# Designing an antibody against a bacterial helix-turn-helix domain

The target is a helix-turn-helix domain from Acidipropionibacterium jensenii.

Target sequence: MTAQREEFLRTEEASEYLGGIPSGSLRAWRHQRKGPKSFKLGGVVRYRKSDLDAWIAQQYETSVVGDEVVTS

Starting antibody Fv, with heavy (HC) and light (LC) chains each numbered sequentially: VH: QVQLQQPGAELVKPGASVKLSCKASGYPFLLSVMHWVKQRPGRGLEWIGRINPLFGFTKYNEKFKSKATLTVDKPSSTAYMQLSSLTSEDSAVYYCARSEIRGVYSMDYWGQGTTVTVSS VL: QAVVTQESALTTSPGETVTLTCRSSTGAVTTSHKANWVQEKPDHLFTGLIGGTSNRFPGVPARFSGSLIGNKAALTITGAQTEDEAIYFCALGHDFTTVFGGGTKLTVL

The predicted pose of the binder on its target:
């Protein structure tokens, strides 16, 4: 059985994974209890890649322009 | 087909500003990052900065932080770079290049470049 | 500031294997530098080849491969072709910025 391991990213790695969102913004959002889901592992803040993927997809869907069907 | 369309040339006077455009098509503009790169003859490539269109976040090479301003227009899938206080050192070919959001450093598709000539 | 260094020129022949390298002034190149290899052909035609050290972009011929060799990023062309004559740039990520090498002019004779 060959299952891929869930990858956990530190805040700086998550910043890169999200297209360069500043690490300071991720930290501020976490303090405000918003932004991508995160957790502590061994006292260190971590992000699951799958949670980051879901979050970016949600952000895209709320921001899409130019692809909407005209309903008039 | 991924395409990044740039104007071929801009002729500008010293001290002026210019706003260079890069119109993206053939991919989800908001799930990507746009980079800008300077090439002078025989001088190789210099990375100017990048912009994340979905969120508007930018990162600049410190050398260019007071020279270049990066913006996007989401509805038209167009990225812009404004160069201010132009001097002869700004005469170069300027490229836009994209990366996918999850591969921020990985520039895969490039525009054909805009030649900026600063002359008195 | 980091300086990224590449061979200025290399010559190879059709069918030969050639390796281009990319060194950082700050130390060994690792996977965290996310090495990106880009090809420039005449009239400013730039094409990405490799990102994330070893990941070939879609449509790039399989003869191009990326790796880490001896503290450097490396681009290997296995079975070089005459159409591979070009200038090859590497770019390395440094502190959320990008630094280009000086480029390697590859001649295929």
């Amino acid at each position: 059985m060959t299952a891929q391991r869930e990858e956990f990213l530190r805040t700086e790695e998550a910043s890169e994974y999200l297209g360069g969102i500043p690490s300071g913004s991720l930290r501020a959002w976490r303090h405000q209890r918003k932004g991508p889901k995160s957790f502590k592992l061994g006292g260190v803040v971590r992000y699951r890649k799958s949670d980051l993927d879901a979050w970016i997809a949600q952000q895209y869907e709320t921001s899409v322009v130019g692809d909407e069907v005209v309903t008039s | 087909q991924v395409q990044l369309q740039q104007p071929g040339a801009e002729l500008v006077k010293p001290g002026a500003s210019v706003k260079l455009s890069c119109k993206a098509s053939g991919y989800p503009f908001l799930l990507s990052v746009m980079h800008w790169v300077k090439q002078r003859p025989g001088r190789g490539l210099e990375w100017i900065g990048r912009i994340n269109p979905l969120f508007g976040f930018t990162k600049y090479n410190e050398k260019f932080k007071s020279k270049a301003t990066l913006t996007v227009d989401k509805p038209s899938s167009t990225a812009y770079m404004q160069l201010s206080s132009l001097t002869s050192e700004d005469s170069a070919v300027y490229y836009c290049a994209r990366s996918e959001i999850r591969g921020v450093y990985s520039m895969d598709y490039w525009g054909q470049g805009t030649t900026v000539t600063v002359s008195s | 500031q980091a300086v990224v260094t590449q061979e200025s020129a290399l010559t190879t022949s059709p069918g030969e294997t050639v390796t281009l390298t990319c060194r950082s002034s700050t130390g060994a190149v690792t996977t965290s530098h996310k090495a990106n290899w880009v090809q420039e052909k005449p009239d400013h035609l730039f094409t990405g080849l490799i990102g994330g050290t070893s990941n070939r972009f879609p449509g790039v011929p399989a003869r191009f491969s990326g790796s880490l060799i001896g503290n450097k990023a490396a681009l290997t062309i296995t079975g070089a072709q005459t159409e591979d004559e070009a200038i090859y740039f590497c770019a390395l990520g440094h502190d959320f910025t990008t630094v280009f090498g000086g480029g390697t002019k590859l001649t295929v004779l």

All structures and binding effects here come from computed models of the complex, not from measurement.

## The HC CDR1 and CDR2 loops

What happens when the starting design takes HC Leu30Tyr + HC Phe57Met + LC Phe96His? Predicted binding is weaker. HC Tyr30 still lies against target Tyr60, trading Ser63 for Val64, and HC Met57 keeps the phenylalanine's contacts with target Ile21, Pro22 and Trp29. LC His96, however, only grazes target Ser15 and Glu16, where the larger ring rested. Looser packing may be the cost, though no single substitution can be blamed.

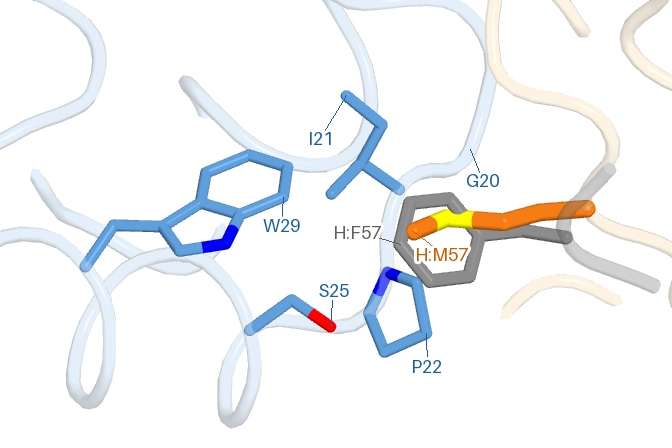
HC Phe57Met near target Ile21, Pro22 and Trp29, with the old side chain gray, the new one orange and target residues blue. Dashes in these pictures mark polar contacts in a single prediction; only those that persist from model to model count as bonds in the text.

How does HC Leu30Arg fare alone? It is predicted to be tolerated, with no real change, and the starting design remains the running best. The arginine keeps leucine's contacts with target Tyr60 and Ser63, adding a hydrogen bond to Ser63 and a salt bridge to Asp67. These may be too exposed to water to bring a net gain.

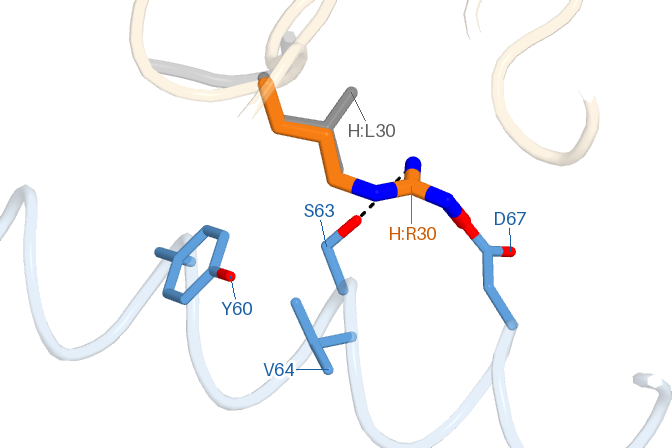
HC Leu30Arg with target Tyr60, Ser63, Val64 and Asp67.

And HC Arg50Ser + HC Phe57Leu + LC Phe96Lys? This set is predicted to be severely damaging, and no reliable complex emerges. HC Arg50 only brushed target Gly19 and Gly20, whereas HC Phe57 covered Ile21, Pro22 and Trp29. Shrinking both CDR2 side chains could undermine that surface, but their effects cannot be separated from the LC change.

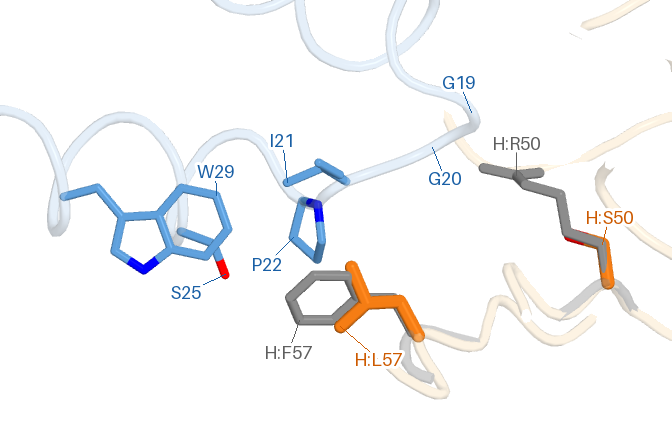
HC Phe57Leu + HC Arg50Ser, overlaid on the earlier pose near target Gly19, Gly20, Ile21, Pro22 and Trp29.

## Around target Glu12 and Glu16

What does LC Phe96Lys do by itself? It is predicted to be advantageous and gives a new running best. Where the CDR3 phenylalanine lay against target Ser15 and Glu16, lysine forms a salt bridge with Glu12 and hydrogen bonds to the Glu12 backbone and to Ser15. This polar stretch of helix seems a poor home for a phenyl ring. The result also points to the HC substitutions as the trouble in the previous round.

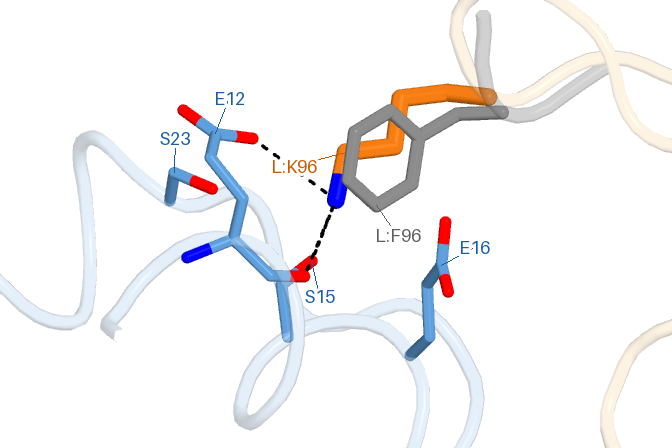
LC Phe96Lys with target Glu12, Ser15, Glu16 and Ser23.

Building on that design, what comes of HC Phe55Gln + LC Lys96His? Predicted binding is much weaker, with no dependable placement of the antibody. HC Phe55, in CDR2, sat against target Ile21, Trp55 and Gln59, a largely nonpolar spot that glutamine probably suits poorly. Histidine is also shorter than lysine and mostly uncharged, so both changes may contribute.

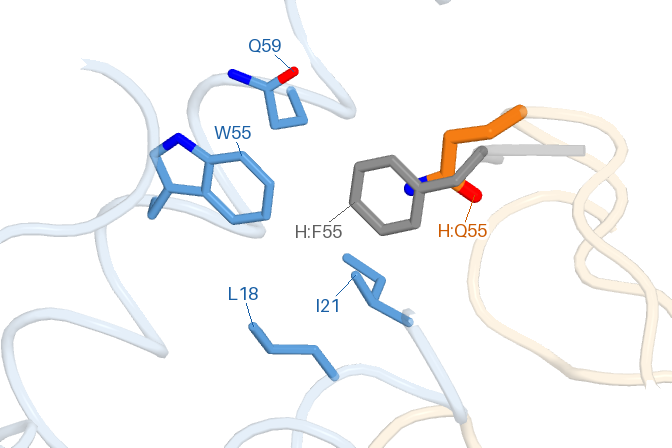
HC Phe55Gln, overlaid on the earlier pose near target Leu18, Ile21, Trp55 and Gln59.

What about HC Gly103Thr + HC Tyr105Phe + LC Asn55Asp? Predicted binding is stronger, and all three are carried forward. HC Phe105, in CDR3, still rests on target Glu16 but lacks the tyrosine's hydrogen bond to it. HC 103 and LC 55 have no lasting target contact before or after, while HC Leu54 newly reaches target Tyr60. Threonine might restrict a flexible loop, but the contacts do not clearly explain the gain.

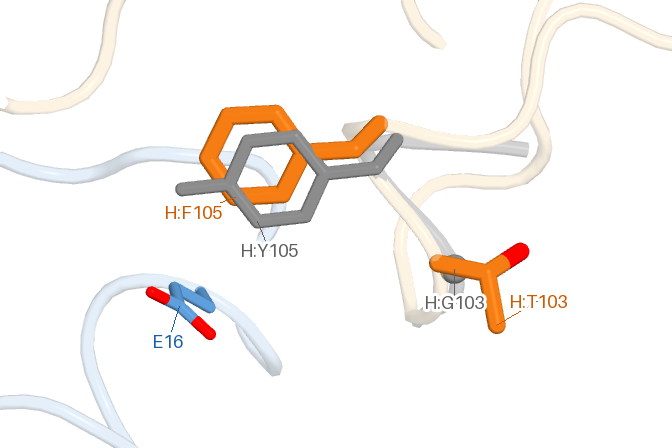
HC Tyr105Phe + HC Gly103Thr with target Glu16.

How does this running best respond to LC Asp55Asn + LC Lys96Asp + LC Thr98Ser? The set is predicted to be tolerated, leaving binding about level, and is not kept. LC 55 and LC 98 stay clear of the target. LC Asp96 loses contact too, giving up lysine's salt bridges to target Glu12 and Glu16. Unless the other substitutions compensate, those bridges are dispensable, and lysine's earlier benefit may have come partly from removing phenylalanine.

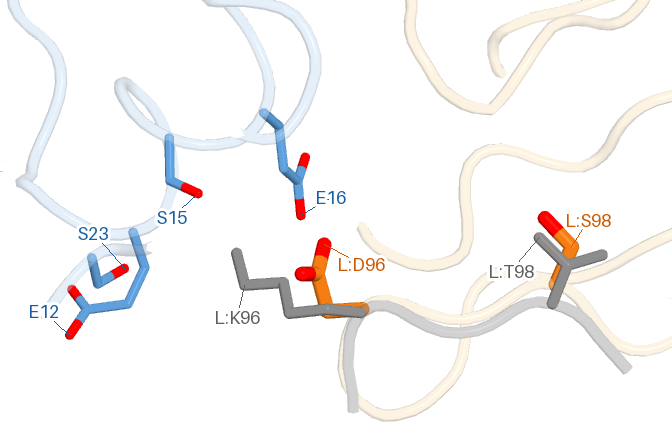
LC Lys96Asp + LC Thr98Ser near target Glu12, Ser15, Glu16 and Ser23.

## The HC loops over target Gly19, Ile21 and Tyr60

Where does HC Leu30Arg + HC Val104Pro lead? The pair is predicted to be highly damaging, and the models settle on no convincing complex. HC Leu30 touched target Tyr60, and HC Val104 lay against target Glu16 and Gly19. Arginine was tolerated in an earlier design, and proline restricts the backbone, so the CDR3 loop may be strained in this setting. Without a structure, the cause stays open.

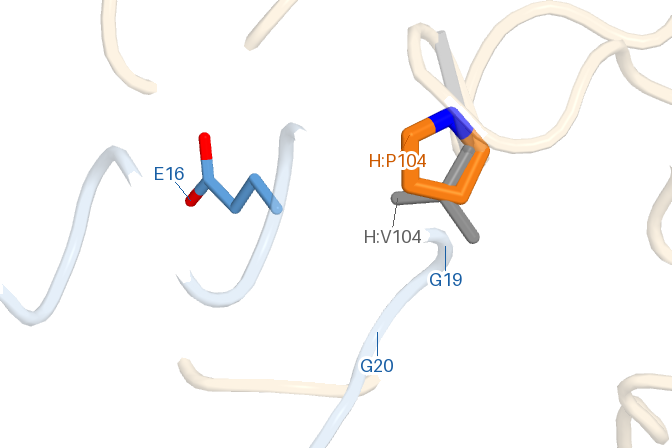
HC Val104Pro, overlaid on the earlier pose near target Glu16, Gly19 and Gly20.

What follows from HC Leu31Phe + HC Asn52Asp? Predicted binding becomes far weaker, and the binding mode is uncertain. HC Asn52 hydrogen-bonded to the backbone of target Leu18 and Gly19. Aspartate has a similar shape but lacks the amide's donor hydrogens and brings a charge, a likely mismatch. The bulkier HC Phe31 could also crowd target Tyr60, which the leucine touched.

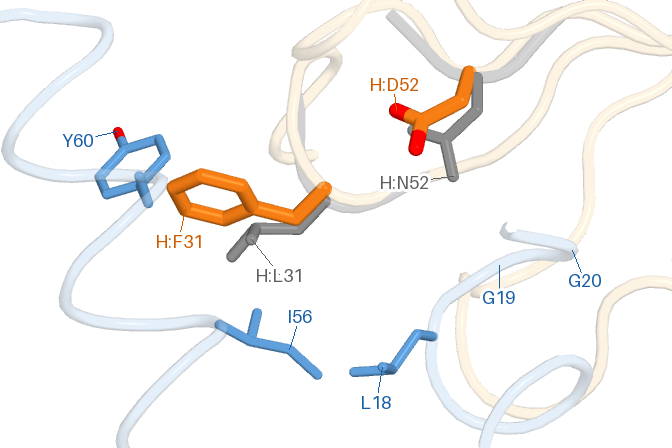
HC Leu31Phe + HC Asn52Asp, overlaid on the earlier pose near target Leu18, Gly19 and Tyr60.

How about HC Phe57Lys + HC Val104Asn? Severe damage is predicted, with no trustworthy arrangement of the partners. Lysine would put a charge where a ring covered target Ile21, Pro22 and Trp29, and asparagine a polar group where valine met Glu16 and Gly19. Either could cost nonpolar packing.

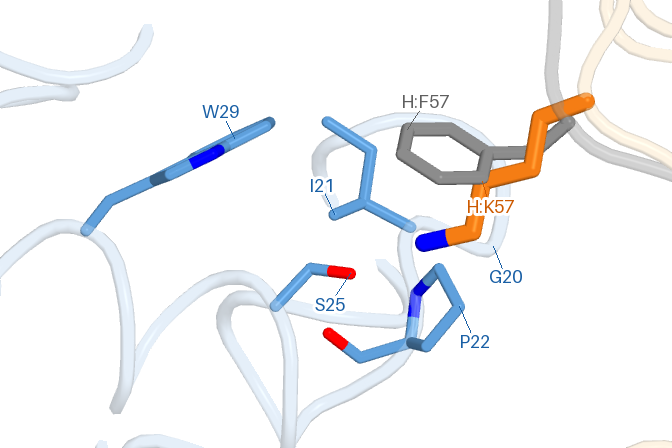
HC Phe57Lys, overlaid on the earlier pose near target Ile21, Pro22 and Trp29.

What is the effect of HC Leu31Glu + HC Arg50Glu? Predicted binding is much weaker, and the complex cannot be placed reliably. One glutamate replaces the leucine on target Tyr60, and the other reverses the charge beside target Gly19 and Gly20. Added negative charge may be unwelcome against a face that already carries Glu12, Glu16 and Asp53.

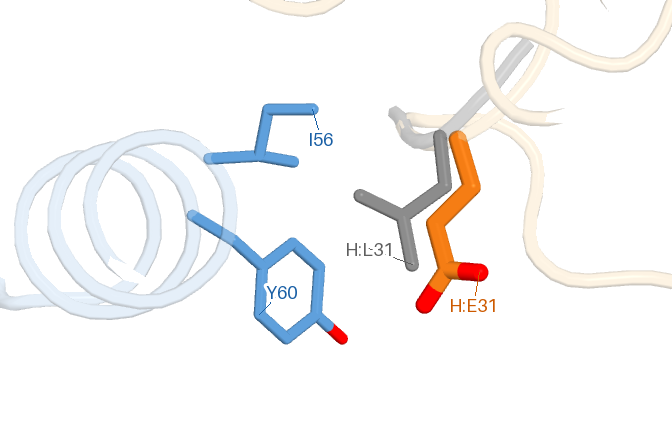
HC Leu31Glu, overlaid on the earlier pose near target Ile56 and Tyr60.

What if the substitutions are HC Phe55Ile + HC Phe57Asn? They are predicted to be strongly damaging. HC Ile55 holds on to target Ile21 and Trp55 but loses Gln59. HC Asn57 keeps Ile21 and Pro22 and gains a hydrogen bond to the target Gly20 backbone, yet no longer reaches Trp29. The smaller side chains cover less of the patch, and the new bond apparently cannot make up for that.

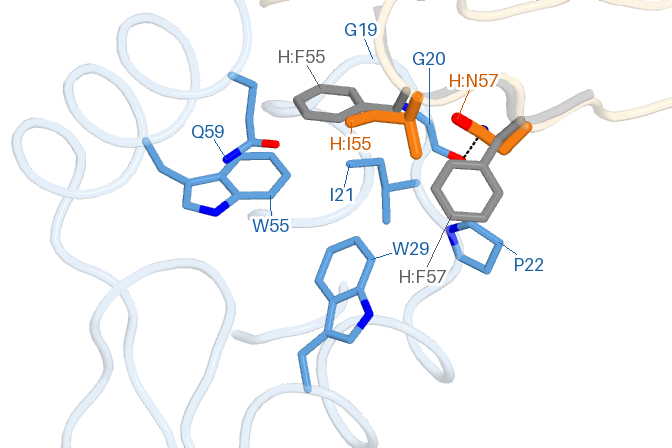
HC Phe57Asn + HC Phe55Ile with target Gly20, Ile21, Pro22, Trp29, Trp55 and Gln59.

## Where the loops meet target Glu16 to Gly20

How does HC Pro53Val + HC Val104Pro turn out? The pair is predicted to be advantageous and becomes the running best. HC 53 has no stable target contact with either side chain, and HC Pro104 meets target Glu16 and Gly19 as valine did. The differences lie nearby: HC Arg50 now hydrogen-bonds to the target Gly20 backbone, and LC Lys34 forms a salt bridge with Glu16 as LC Lys96 lets go of it. The loops may have reseated slightly. Since HC Pro104 fared badly alongside HC Arg30, its value seems to depend on context.

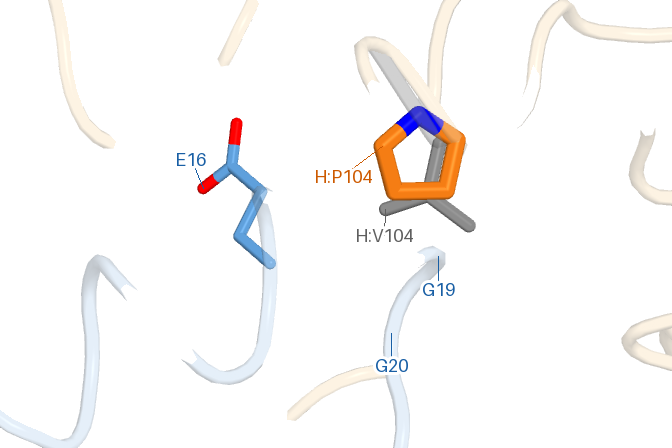
HC Val104Pro with target Glu16, Gly19 and Gly20.

From there, what does HC Leu31Gln + HC Leu54Tyr + HC Pro104Phe bring? Predicted binding is far weaker. HC Gln31 stays on target Tyr60, HC Tyr54 adds contact with Tyr60 and a hydrogen bond to the Gln59 backbone, and HC Phe104 extends to Gly20. Elsewhere, HC Arg50 loses its bond to target Gly20, HC Leu30 leaves Tyr60 and HC Arg102 leaves Ile56. The larger rings may gain local contacts by displacing their neighbors.

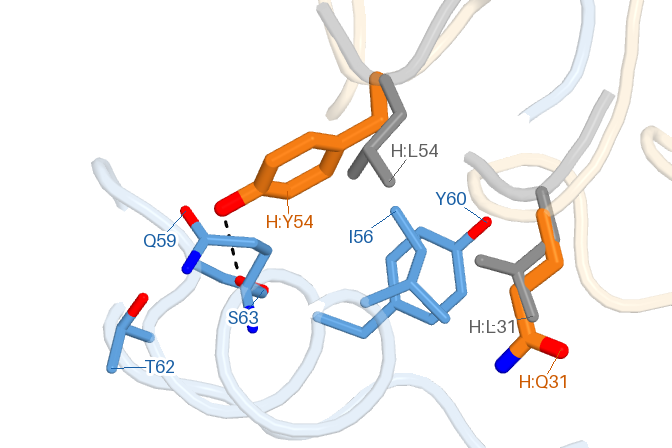
HC Leu54Tyr + HC Leu31Gln with target Ile56, Gln59, Tyr60 and Ser63.

What becomes of the design with HC Arg50Gly + HC Leu54Phe + HC Phe55Arg? The combination is predicted to be very damaging and yields no credible complex. Glycine removes the side chain that bonded to target Gly20, phenylalanine adds bulk beside Gln59, and arginine brings charge to Ile21 and Trp55. Any of these could disrupt CDR2's fit.

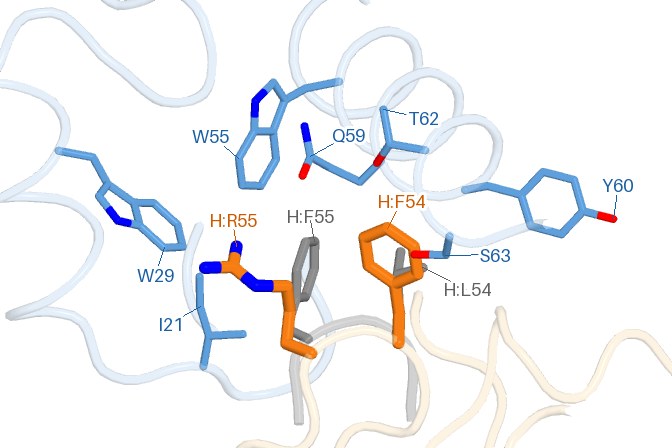
HC Leu54Phe + HC Phe55Arg, overlaid on the earlier pose near target Ile21, Trp55, Gln59 and Tyr60.

And what of HC Pro104Val + LC Lys34Tyr? Weaker binding is predicted, so the running best stands. HC Val104 keeps the contacts with target Glu16 and Gly19, but HC Arg50 again loses Gly20, hinting that proline helps arrange that bond. In CDR1, LC Tyr34 offers Glu16 a hydrogen bond in place of a salt bridge, while LC Lys96 returns to Glu16 and leaves target Ser23. Either substitution could account for the decline.

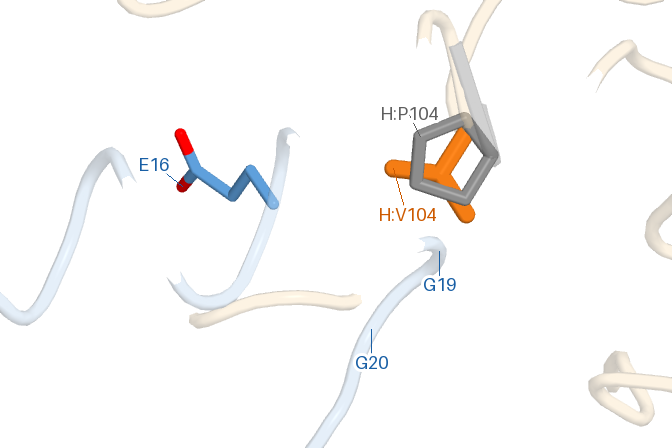
HC Pro104Val with target Glu16, Gly19 and Gly20.

How do HC Ile101Met + LC Lys96Arg compare? They are predicted to be damaging and are not kept. HC Met101 preserves the packing on target Leu18 and the backbone bond with Gly19, and it reaches Ile56, which HC Arg102 vacates. LC Arg96 hydrogen-bonds to target Ser15 and the Glu12 backbone but lacks lysine's Glu12 salt bridge and its bonds to Ser23 and the Ile21 backbone. As aspartate was tolerated at LC 96 earlier, those losses may matter less than the fit of the new side chains.

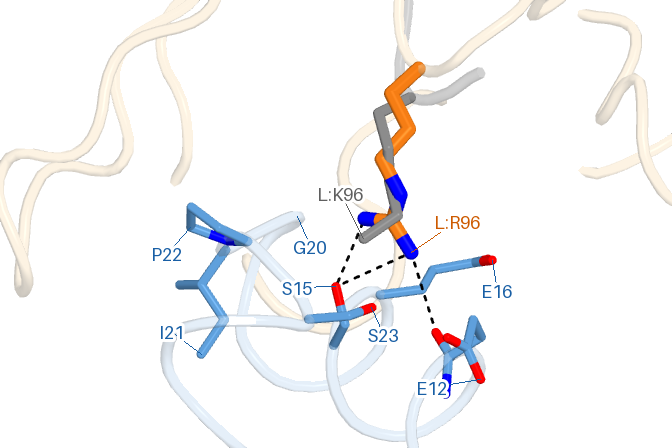
LC Lys96Arg with target Glu12, Ser15, Glu16, Ile21 and Ser23.

## The whole interface

The best design overall carries HC Pro53Val + HC Gly103Thr + HC Val104Pro + HC Tyr105Phe + LC Asn55Asp + LC Phe96Lys. Its interface is modelled with confidence, and its predicted binding is much stronger than the starting design's.

Final sequences: VH: QVQLQQPGAELVKPGASVKLSCKASGYPFLLSVMHWVKQRPGRGLEWIGRINVLFGFTKYNEKFKSKATLTVDKPSSTAYMQLSSLTSEDSAVYYCARSEIRTPFSMDYWGQGTTVTVSS VL: QAVVTQESALTTSPGETVTLTCRSSTGAVTTSHKANWVQEKPDHLFTGLIGGTSDRFPGVPARFSGSLIGNKAALTITGAQTEDEAIYFCALGHDKTTVFGGGTKLTVL

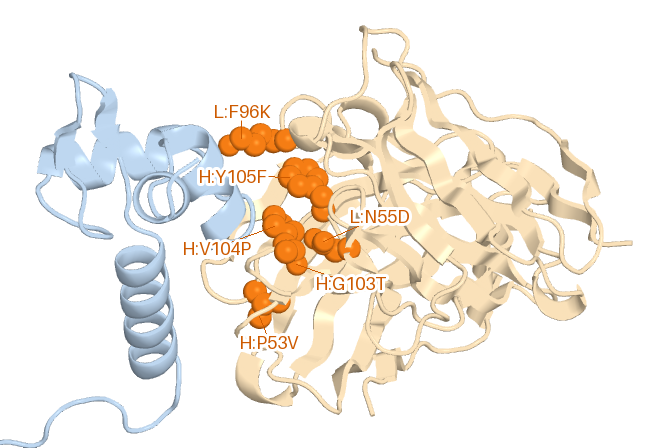
The final complex, with the target pale blue, the binder pale orange and side chains that differ from the start shown as orange spheres.

The predictions favor aromatic cover from HC Phe55 and Phe57 over target Ile21, Pro22, Trp29 and Trp55, with leucines at HC 30, 31 and 54 along target Gln59 and Tyr60. Arginine is also tolerated alone at HC 30. The target backbone from Leu18 to Gly20 is best served by hydrogen bonds from HC Asn52, HC Arg50 and the main chain of HC Ile101. HC Arg102 pairs with target Asp53 in the model, though it was never varied.

Near target Glu16, the models favor compact HC Pro104, together with HC Val53, and the ring of HC Phe105. Lysines at LC 34 and LC 96 suit target Glu16 and Glu12, although the charge at LC 96 appears optional.

The predictions argue against smaller or polar side chains at HC 55 and 57, acids at HC 31, 50 and 52, loss of HC Arg50, and bulky rings at HC 31, 54 and 104. These warnings all come from combined substitutions, so each is less certain for any one position.